# Side-chain replacements in a minibinder for a VOC domain-containing protein

The target, a VOC domain-containing protein: MSQVQENAGGIRSENCQAITPHLVCAGAADAIDFYKKAFGAEEEMRLVGANGKLMHAAVRVGNARFMLVDELPEWGSSSPITLGGSPVTIHLYVADVDAFVERAVKAGAILRMPVEDMFWGDRYGIIEDPFGHKWSVATHKRDMSEREIKEAMKKFMPSSDHAS

The starting binder, 73 residues long: GLSPAQVEEVIASLGGQMRLFLLNAKTEKIDSTYEKLKEFFLAAIEGEFSEENKQRLIRVLEEVREEVKEEKQ

Predicted complex (target, then binder):
């Protein structure tokens, strides 16, 4: 285990963790166009290979960035399209989830869960982009105490316990 | 041009891709797969890397090949 002596960059709250998604896409250049249109992403760079595929790319959405590559299934790099799904959902906080999701759906995303106020104080929905990656998108509406959340959960799901 | 930070990111990305693809290759195909991928990656950075950074990439890719060959012995 490395001796990590960090000041502001260590494992801290406020999403200071060094996690950067690296998305494999069937059509990464088109995916960047989608993320620009749908998420307001800003492209940081791209590296185009001789076959026209992206060998590396990076984009920024708000204060977060993620990387993209084109799939090369013959060498073991497959997109959700080739795999038939993805087990990962990337959670994204935005200023206005209603406007964000509307924009994303107009750009080609599929609404998987309608945007609604949730019992835990977020307004929340789920979309799947045209490349098979899933995004849960939320706007934080109010802080709730642990007790308030437990009470709201009972009202929302009054008989959803684990009695088996 | 690419910034120095972007060059480092690209080198790490291409090195990681080389490693993934060589681990996926049959042992007897590692060297031939390496040569195909190296040519492909060098073409992709054509005009983007200085000669110094190109040589750095080549050194990283060669180290990856040797590491994979040792692991699969």
């Amino acid at each position: 285990m490395s001796q990590v002596q960090e000041n502001a960059g260590g494992i801290r709250s406020e999403n200071c963790q060094a996690i950067t998604p690296h998305l494999v896409c069937a059509g990464a250049a088109d995916a960047i166009d989608f993320y620009k249109k749908a998420f307001g992403a800003e492209e940081e760079m791209r590296l185009v290979g001789a076959n026209g595929k992206l060998m590396h790319a990076a984009v920024r959405v708000g204060n977060a960035r993620f990387m993209l590559v084109d799939e090369l299934p013959e060498w073991g790099s497959s997109s959700p399209i080739t795999l038939g799904g993805s087990p990962v959902t990337i959670h994204l906080y935005v200023a206005d989830v209603d406007a964000f999701v509307e924009r994303a759906v107009k750009a080609g995303a599929i609404l998987r869960m309608p945007v609604e106020d949730m019992f835990w104080g977020d307004r929340y929905g789920i979309i799947e982009d045209p490349f098979g990656h899933k995004w849960s998108v939320a706007t934080h509406k109010r802080d709730m105490s642990e007790r308030e959340i437990k009470e709201a959960m009972k009202k929302f799901m009054p008989s959803s316990d684990h009695a088996s | 041009g690419l910034s120095p930070a972007q060059v480092e990111e690209v080198i790490a990305s291409l090195g990681g891709q080389m490693r993934l693809f060589l681990l996926n290759a049959k042992t007897e195909k590692i060297d031939s797969t390496y040569e195909k991928l190296k040519e492909f990656f060098l073409a992709a950075i054509e005009g983007e890397f200085s000669e110094e950074n190109k040589q750095r990439l080549i050194r990283v890719l060669e180290e990856v090949r040797e590491e994979v060959k040792e692991e699969k012995q």

The site combines target strands, carrying Met45, Leu47, Met55, His56, Arg65 and Met67, with target loops, carrying Ala50, Asn51 and Trp75. The binder meets them mainly through its first two helices.

Every structure and binding outcome here is computed rather than measured. Each candidate is built on and compared with the reference, meaning the best design so far.

## Helix 1 and its neighbors

Binder Glu9 forms a salt bridge with target Arg65, hydrogen-bonds to target His56 and rests against target His56 and Met67. If you try Glu9→Phe, what do you anticipate for binding?

Prediction: A large decline. No reliable bound arrangement emerges. An aromatic ring can supply neither the charge nor the hydrogen bond, which probably explains the loss.

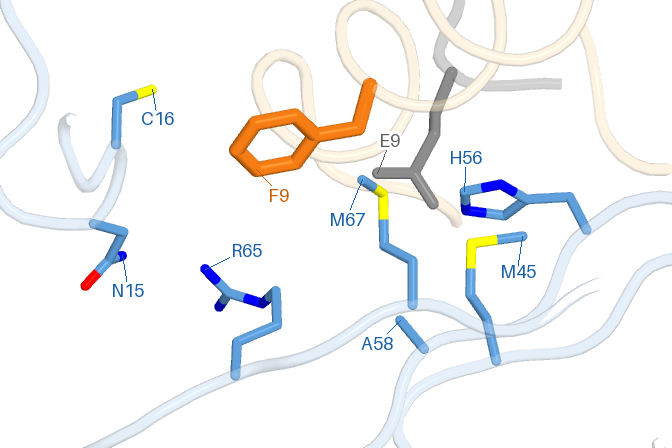
Glu9→Phe, with the old side chain in gray, the new in orange, and target residues including His56, Arg65 and Met67 in blue. Dashes in these pictures mark polar contacts in a single prediction; the discussion ignores those that don't recur across predictions.

Binder Ser13 hydrogen-bonds to target His56, and binder Leu37 leans on target Trp75. Would you estimate that Ser13→Leu + Leu37→Tyr improves, impairs or maintains binding?

Prediction: Likely impairs. The leucine touches target His56 without a hydrogen bond, the tyrosine only grazes target Trp75, and binder Asn24 loses its bond to that tryptophan's backbone. Either replacement could be responsible.

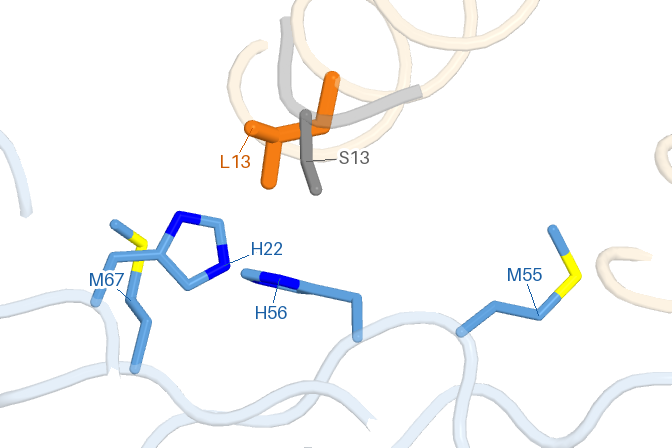
Ser13→Leu beside target His22, Met55, His56 and Met67.

Binder Phe21 lies against target Leu72, Trp75 and Ser77. Does Phe21→Ala bring stronger binding than the reference?

Prediction: Yes, stronger binding, and this becomes the reference. Of those three, alanine touches only target Trp75, but binder Ala5, Gln6 and Leu20 gain contacts with target Asn15, Met45 and Gly76, respectively. Removing the ring may let the whole helix settle more comfortably.

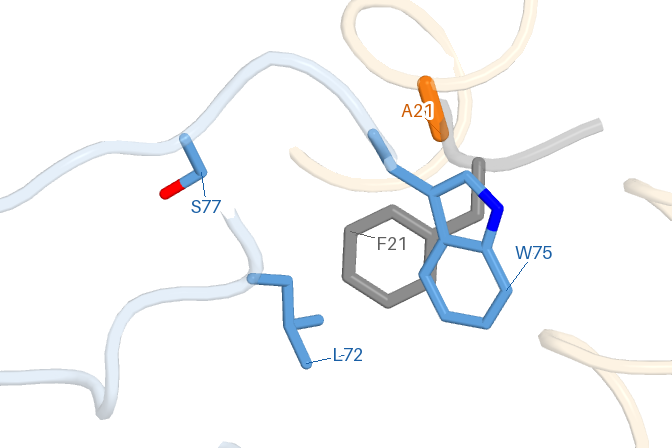
Phe21→Ala beside target Leu72, Trp75 and Ser77.

Binder Ala5 touches target Asn15, and binder Leu14 touches target Met55. What do you expect from Ala5→Gln + Leu14→Tyr?

Prediction: A decline. The glutamine just brushes target Arg12. The tyrosine reaches target Met55 and His56, while binder Ser13 stops packing against that histidine. Crowding by the ring is plausible, though this pair cannot separate the two effects.

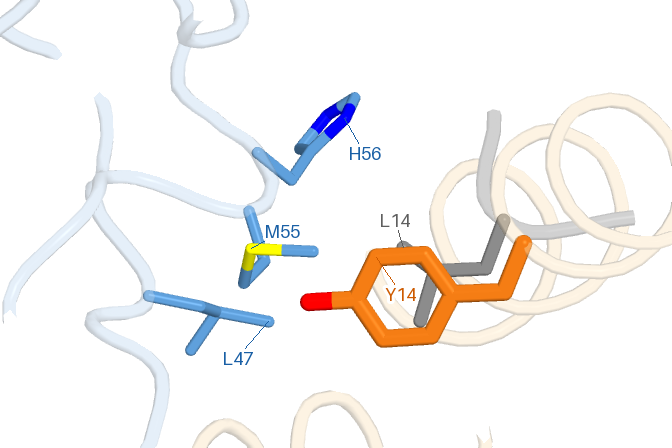
Leu14→Tyr beside target Leu47, Met55 and His56.

## Helices 2 and 3

Binder Lys36, in helix 2, lies against target Trp75. Is Lys36→Glu likely to improve, impair or maintain binding?

Prediction: Likely maintains, so the reference keeps its lysine. Glutamate makes the same contact, suggesting that this packing does not depend on the sign of the charge.

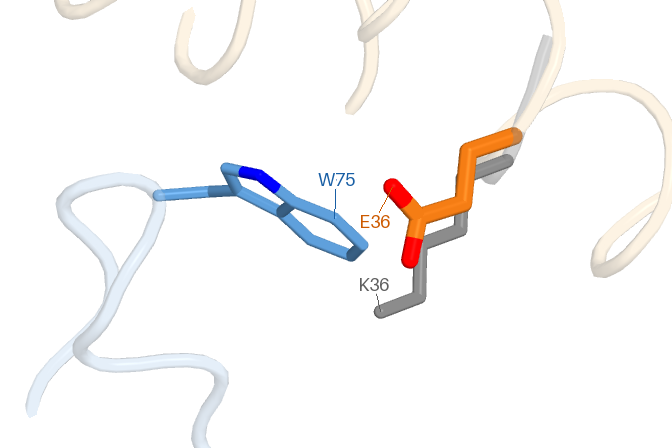
Lys36→Glu beside target Trp75.

Binder Lys54, in helix 3, has no consistent contact with the target. Does Lys54→Arg strengthen binding?

Prediction: No; binding roughly matches the reference. Arginine keeps the positive charge and also stays off the interface, so the target presumably encounters the same surface.

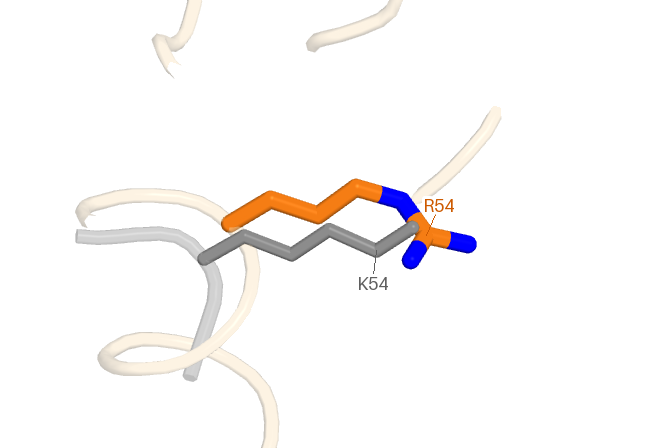
Lys54→Arg, with no target residue near enough to draw.

## The start of the binder and the target strands

Binder Glu9 still engages target His56, Arg65 and Met67. If you try Glu9→Asp, what outcome do you anticipate?

Prediction: A decline. Aspartate keeps the salt bridge to target Arg65 and the contact with target Met67, but loses target His56. Charge alone seems insufficient: one carbon shorter, the side chain apparently cannot serve both polar partners.

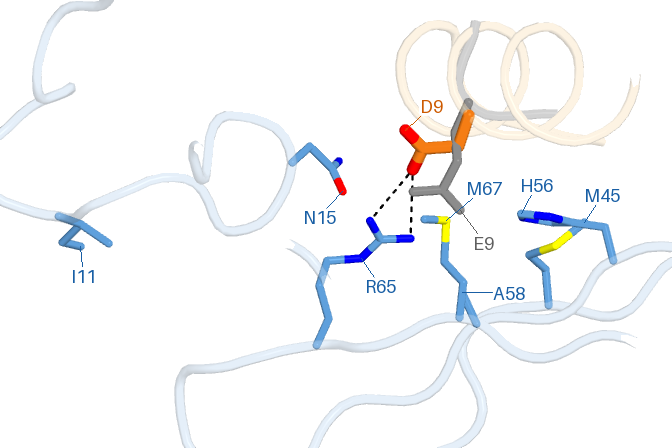
Glu9→Asp among target residues including His56, Arg65 and Met67.

Binder Glu9 links target His56 and Arg65, while binder Ala21, farther along the helix, touches target Trp75. Do you estimate that Glu9→Asp + Ala21→Gly improves, impairs or maintains binding?

Prediction: Likely impairs, and severely. Aspartate pairs with target Arg65 and hydrogen-bonds to target Asn15, glycine hardly reaches target Trp75, and binder Leu2 and Val10 leave target Met45. The drop exceeds that for aspartate alone, so glycine may add a cost when the helix is already less well anchored.

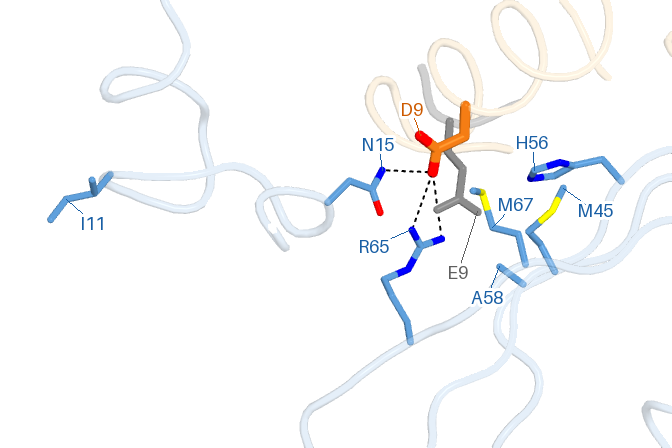
Glu9→Asp near target residues including Asn15, Met45, His56 and Arg65.

Binder Leu2, in the opening loop, rests on target Met45, and binder Leu14 on target Met55. Does Leu2→Tyr + Leu14→Gly give stronger binding?

Prediction: No; binding stays about level. The tyrosine spans target Met45 and Leu47, while glycine retains little contact with target Met55. Binder Val10 now reaches that methionine, so gains may offset losses.

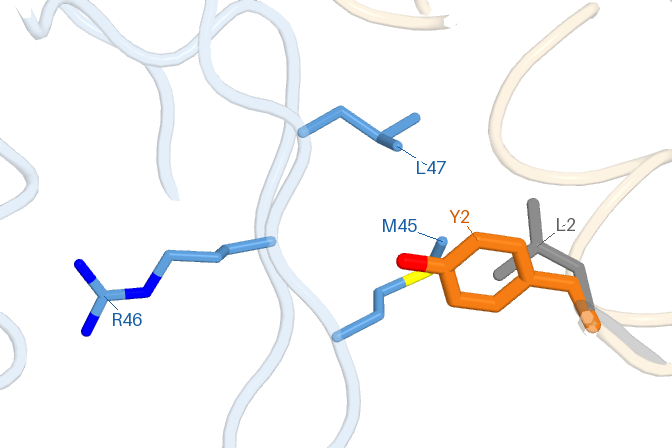
Leu2→Tyr beside target Met45, Arg46 and Leu47.

## The target's Ala50 loop and the interface edges

Binder Phe40, in helix 2, sits against target Ala50 and Trp75. What would you anticipate from Phe40→Asn?

Prediction: An improvement, carried forward as the new reference. Asparagine hydrogen-bonds to the backbone of target Ala50 and Asn51 and packs against the latter, while binder Ala44 gains target Val48. Loops often leave backbone groups available for bonding, and a compact amide probably suits this one better than a large ring does.

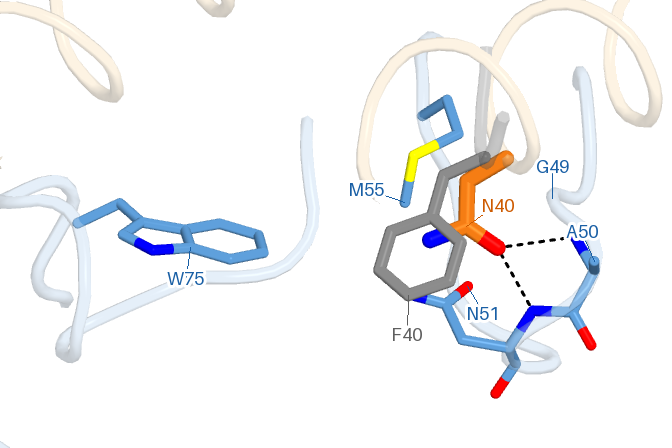
Phe40→Asn beside target Gly49, Ala50, Asn51, Met55 and Trp75.

Binder Gln6, early in helix 1, contacts target Met45. Will Gln6→His improve, impair or maintain binding?

Prediction: Likely maintains. Histidine keeps that contact and adds a hydrogen bond to target Glu44, but binder Val10 loses target Met45. The two changes may cancel.

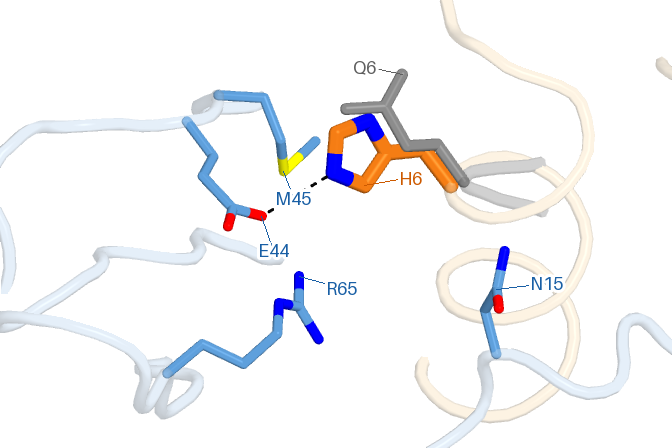
Gln6→His beside target Asn15, Glu44, Met45 and Arg65.

Binder Ala5 now has no stable target contact, and binder Asn40 bonds to the backbone of target Ala50 and Asn51. Does Ala5→Tyr + Asn40→Ile bind more strongly than the reference?

Prediction: No; binding is about equal. The tyrosine lies against target Asn15 and Cys16, bonding to the former's backbone. Isoleucine contacts target Gly49, Asn51, Met55 and Trp75, and its own backbone bonds to that of target Ala50. These contacts may compensate for the lost amide, but neither replacement is tested alone.

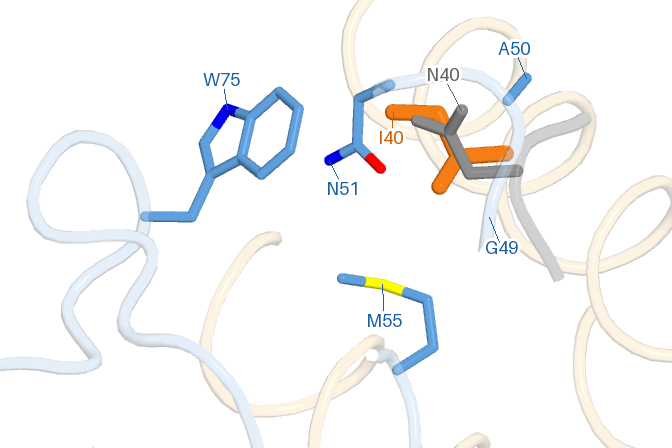
Asn40→Ile beside target Gly49, Ala50, Asn51, Met55 and Trp75.

## Helix 3 and the middle of helix 1

Binder Asn53, in helix 3, makes no lasting contact with the target. If you try Asn53→Glu, what happens to binding?

Prediction: Essentially no change. Glutamate finds no target partner either, and its charge is probably too remote to matter.

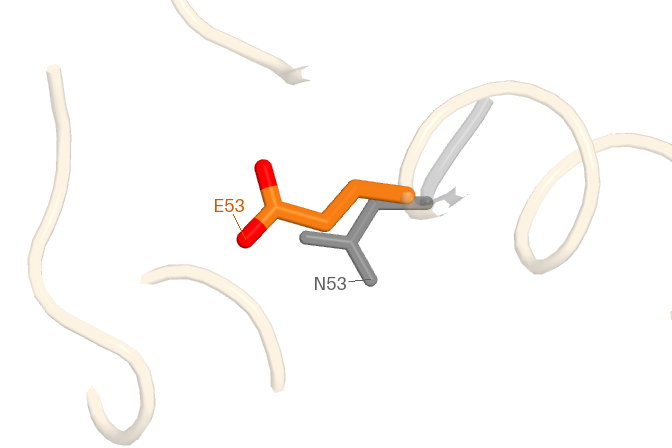
Asn53→Glu, with no target residue close enough to show.

Binder Leu14 rests against target Met55. Would you estimate that Leu14→Tyr, on its own, improves, impairs or maintains binding?

Prediction: Likely impairs. The ring again touches target Met55 and His56, while binder Leu2 loses target Met45. Tyrosine is thus unfavorable even without a second replacement, perhaps because its bulk shifts how helix 1 sits on the strands.

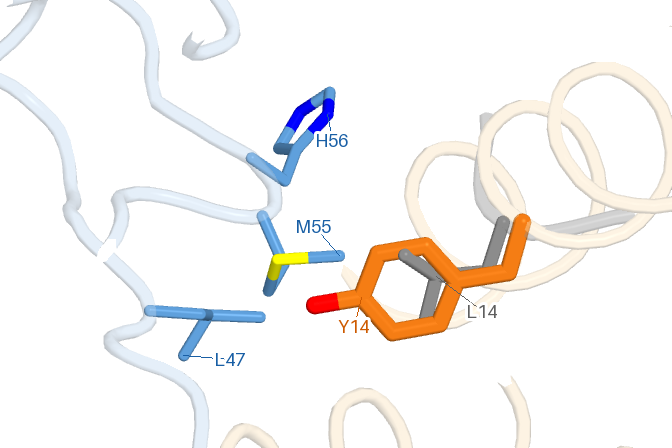
Leu14→Tyr with target Leu47, Met55 and His56.

Binder Glu9 holds target His56 and Arg65, and binder Gln17 hydrogen-bonds to the backbone of target Met55. Does Glu9→Gln + Gln17→Lys bring about stronger binding?

Prediction: No, binding weakens greatly, and the binder cannot be placed with confidence. Neutral glutamine cannot form the salt bridge, a likely cause given the other results at this position, although the lysine may contribute.

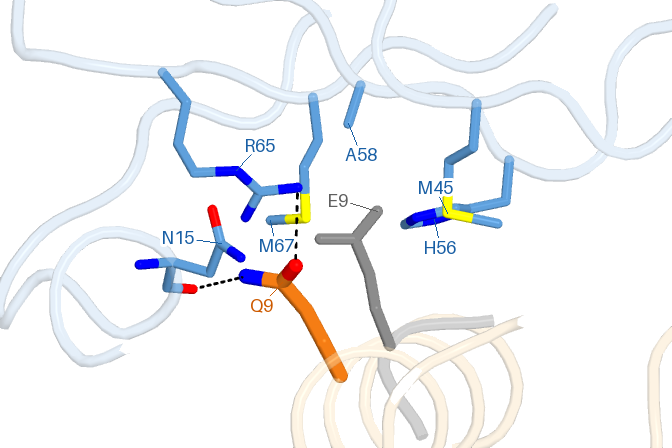
Glu9→Gln among target residues including His56, Arg65 and Met67.

## Around target Leu47

Binder Ala44, in helix 2, nestles against target Leu47, Val48 and Met55. What outcome do you expect from Ala44→Gly?

Prediction: Essentially no change. Glycine only skims those residues and target Gly49, while binder Asn40 shifts its packing from target Asn51 to Gly49. The methyl group appears dispensable despite its contacts.

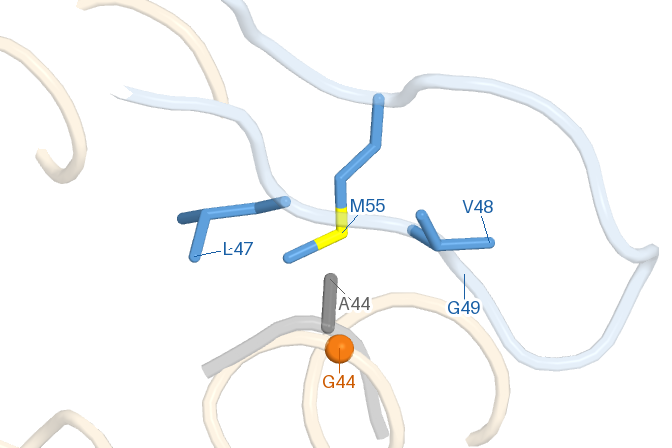
Ala44→Gly beside target Leu47, Val48, Gly49 and Met55.

Binder Glu48, in the loop after helix 2, touches target Leu47. Is Glu48→Met likely to improve, impair or maintain binding?

Prediction: Likely impairs. Methionine keeps that contact, but binder Asn40 loses its hydrogen bonds to the target loop and binder Val10 leaves target His56. The cost seems indirect, since methionine itself is a reasonable partner for leucine.

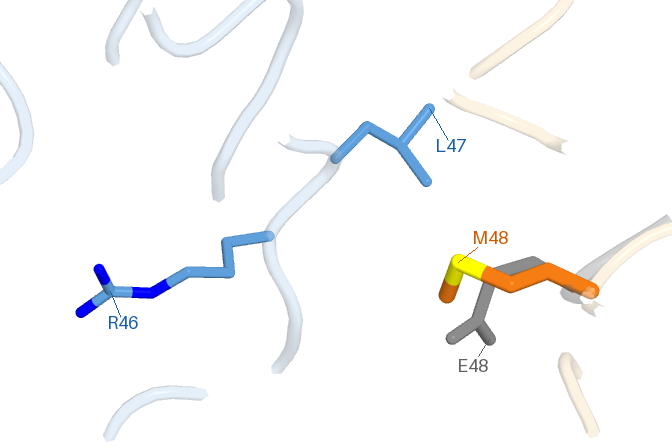
Glu48→Met beside target Arg46 and Leu47.

## Target Trp75 and binder helix 3

Binder Ala21 sets its methyl group against target Trp75. Does Ala21→Gly alone strengthen binding?

Prediction: No; binding is close to the reference. Glycine scarcely meets the tryptophan, and binder Leu2 loses target Met45. With binder Glu9 and Asn40 in place, the interface apparently tolerates losing this methyl.

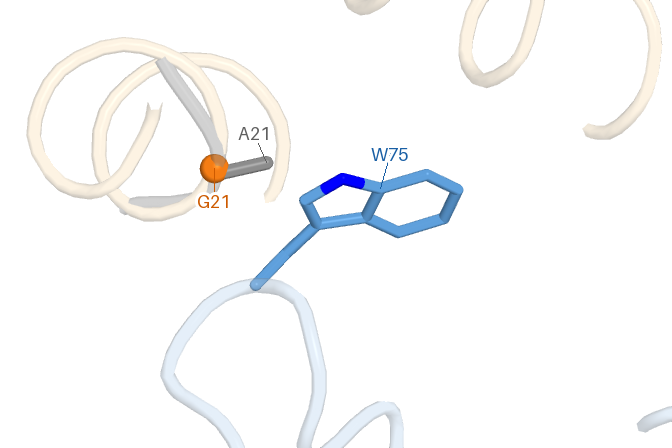
Ala21→Gly beside target Trp75.

Binder Lys36 lies against target Trp75, while binder Val64, in helix 3, has no regular target contact. If you try Lys36→Glu + Val64→Thr, what do you anticipate?

Prediction: An improvement, and both replacements join the reference. Glutamate keeps the tryptophan contact, threonine stays off the interface, and binder Leu2 loses target Met45. These contacts do not explain the gain. Lys36→Glu alone is neutral on an earlier reference and Val64→Thr is never isolated, so neither can take the credit.

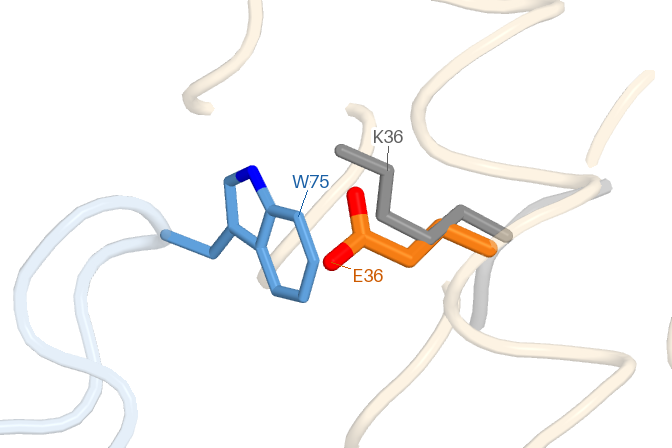
Lys36→Glu next to target Trp75.

## The whole interface

The best design carries Phe21→Ala + Lys36→Glu + Phe40→Asn + Val64→Thr. It ranks far above the start in predicted binding, with a confidently modelled interface.

Its sequence: GLSPAQVEEVIASLGGQMRLALLNAKTEKIDSTYEELKENFLAAIEGEFSEENKQRLIRVLEETREEVKEEKQ

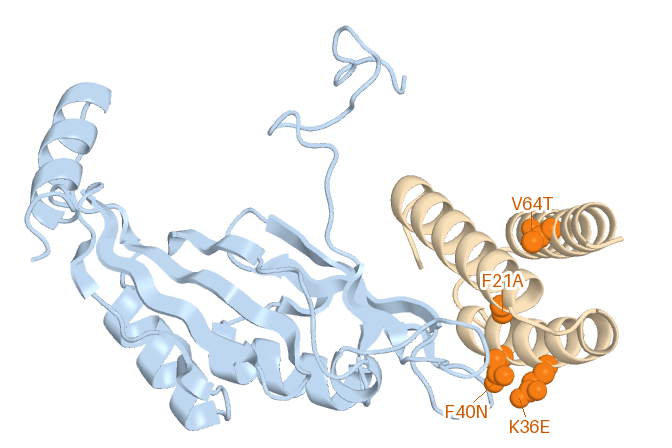
The final complex, with the target in pale blue, the binder in pale orange, and side chains that differ from the start as orange spheres.

What does this target want from a binder? Most clearly, the predictions favor glutamate at binder position 9, with the charge for target Arg65 and the reach for target His56. Binder Ser13 and Gln17 add hydrogen bonds to target His56 and the backbone of target Met55, though neither is tested alone. Around them, nonpolar binder Val10, Leu14 and Phe41 cover target Met45, Leu47 and Met55, and binder Leu37 meets target Trp75.

At the target loops, the predictions favor smaller side chains: alanine at binder position 21, and asparagine at 40 to bond with the backbone, with isoleucine comparable there when paired with binder Tyr5. Binder position 36 accepts either charge, and 44 accepts alanine or glycine.

They argue against phenylalanine at binder positions 21 and 40, tyrosine at 14, methionine at 48, and shortening or removing the acidic side chain at 9.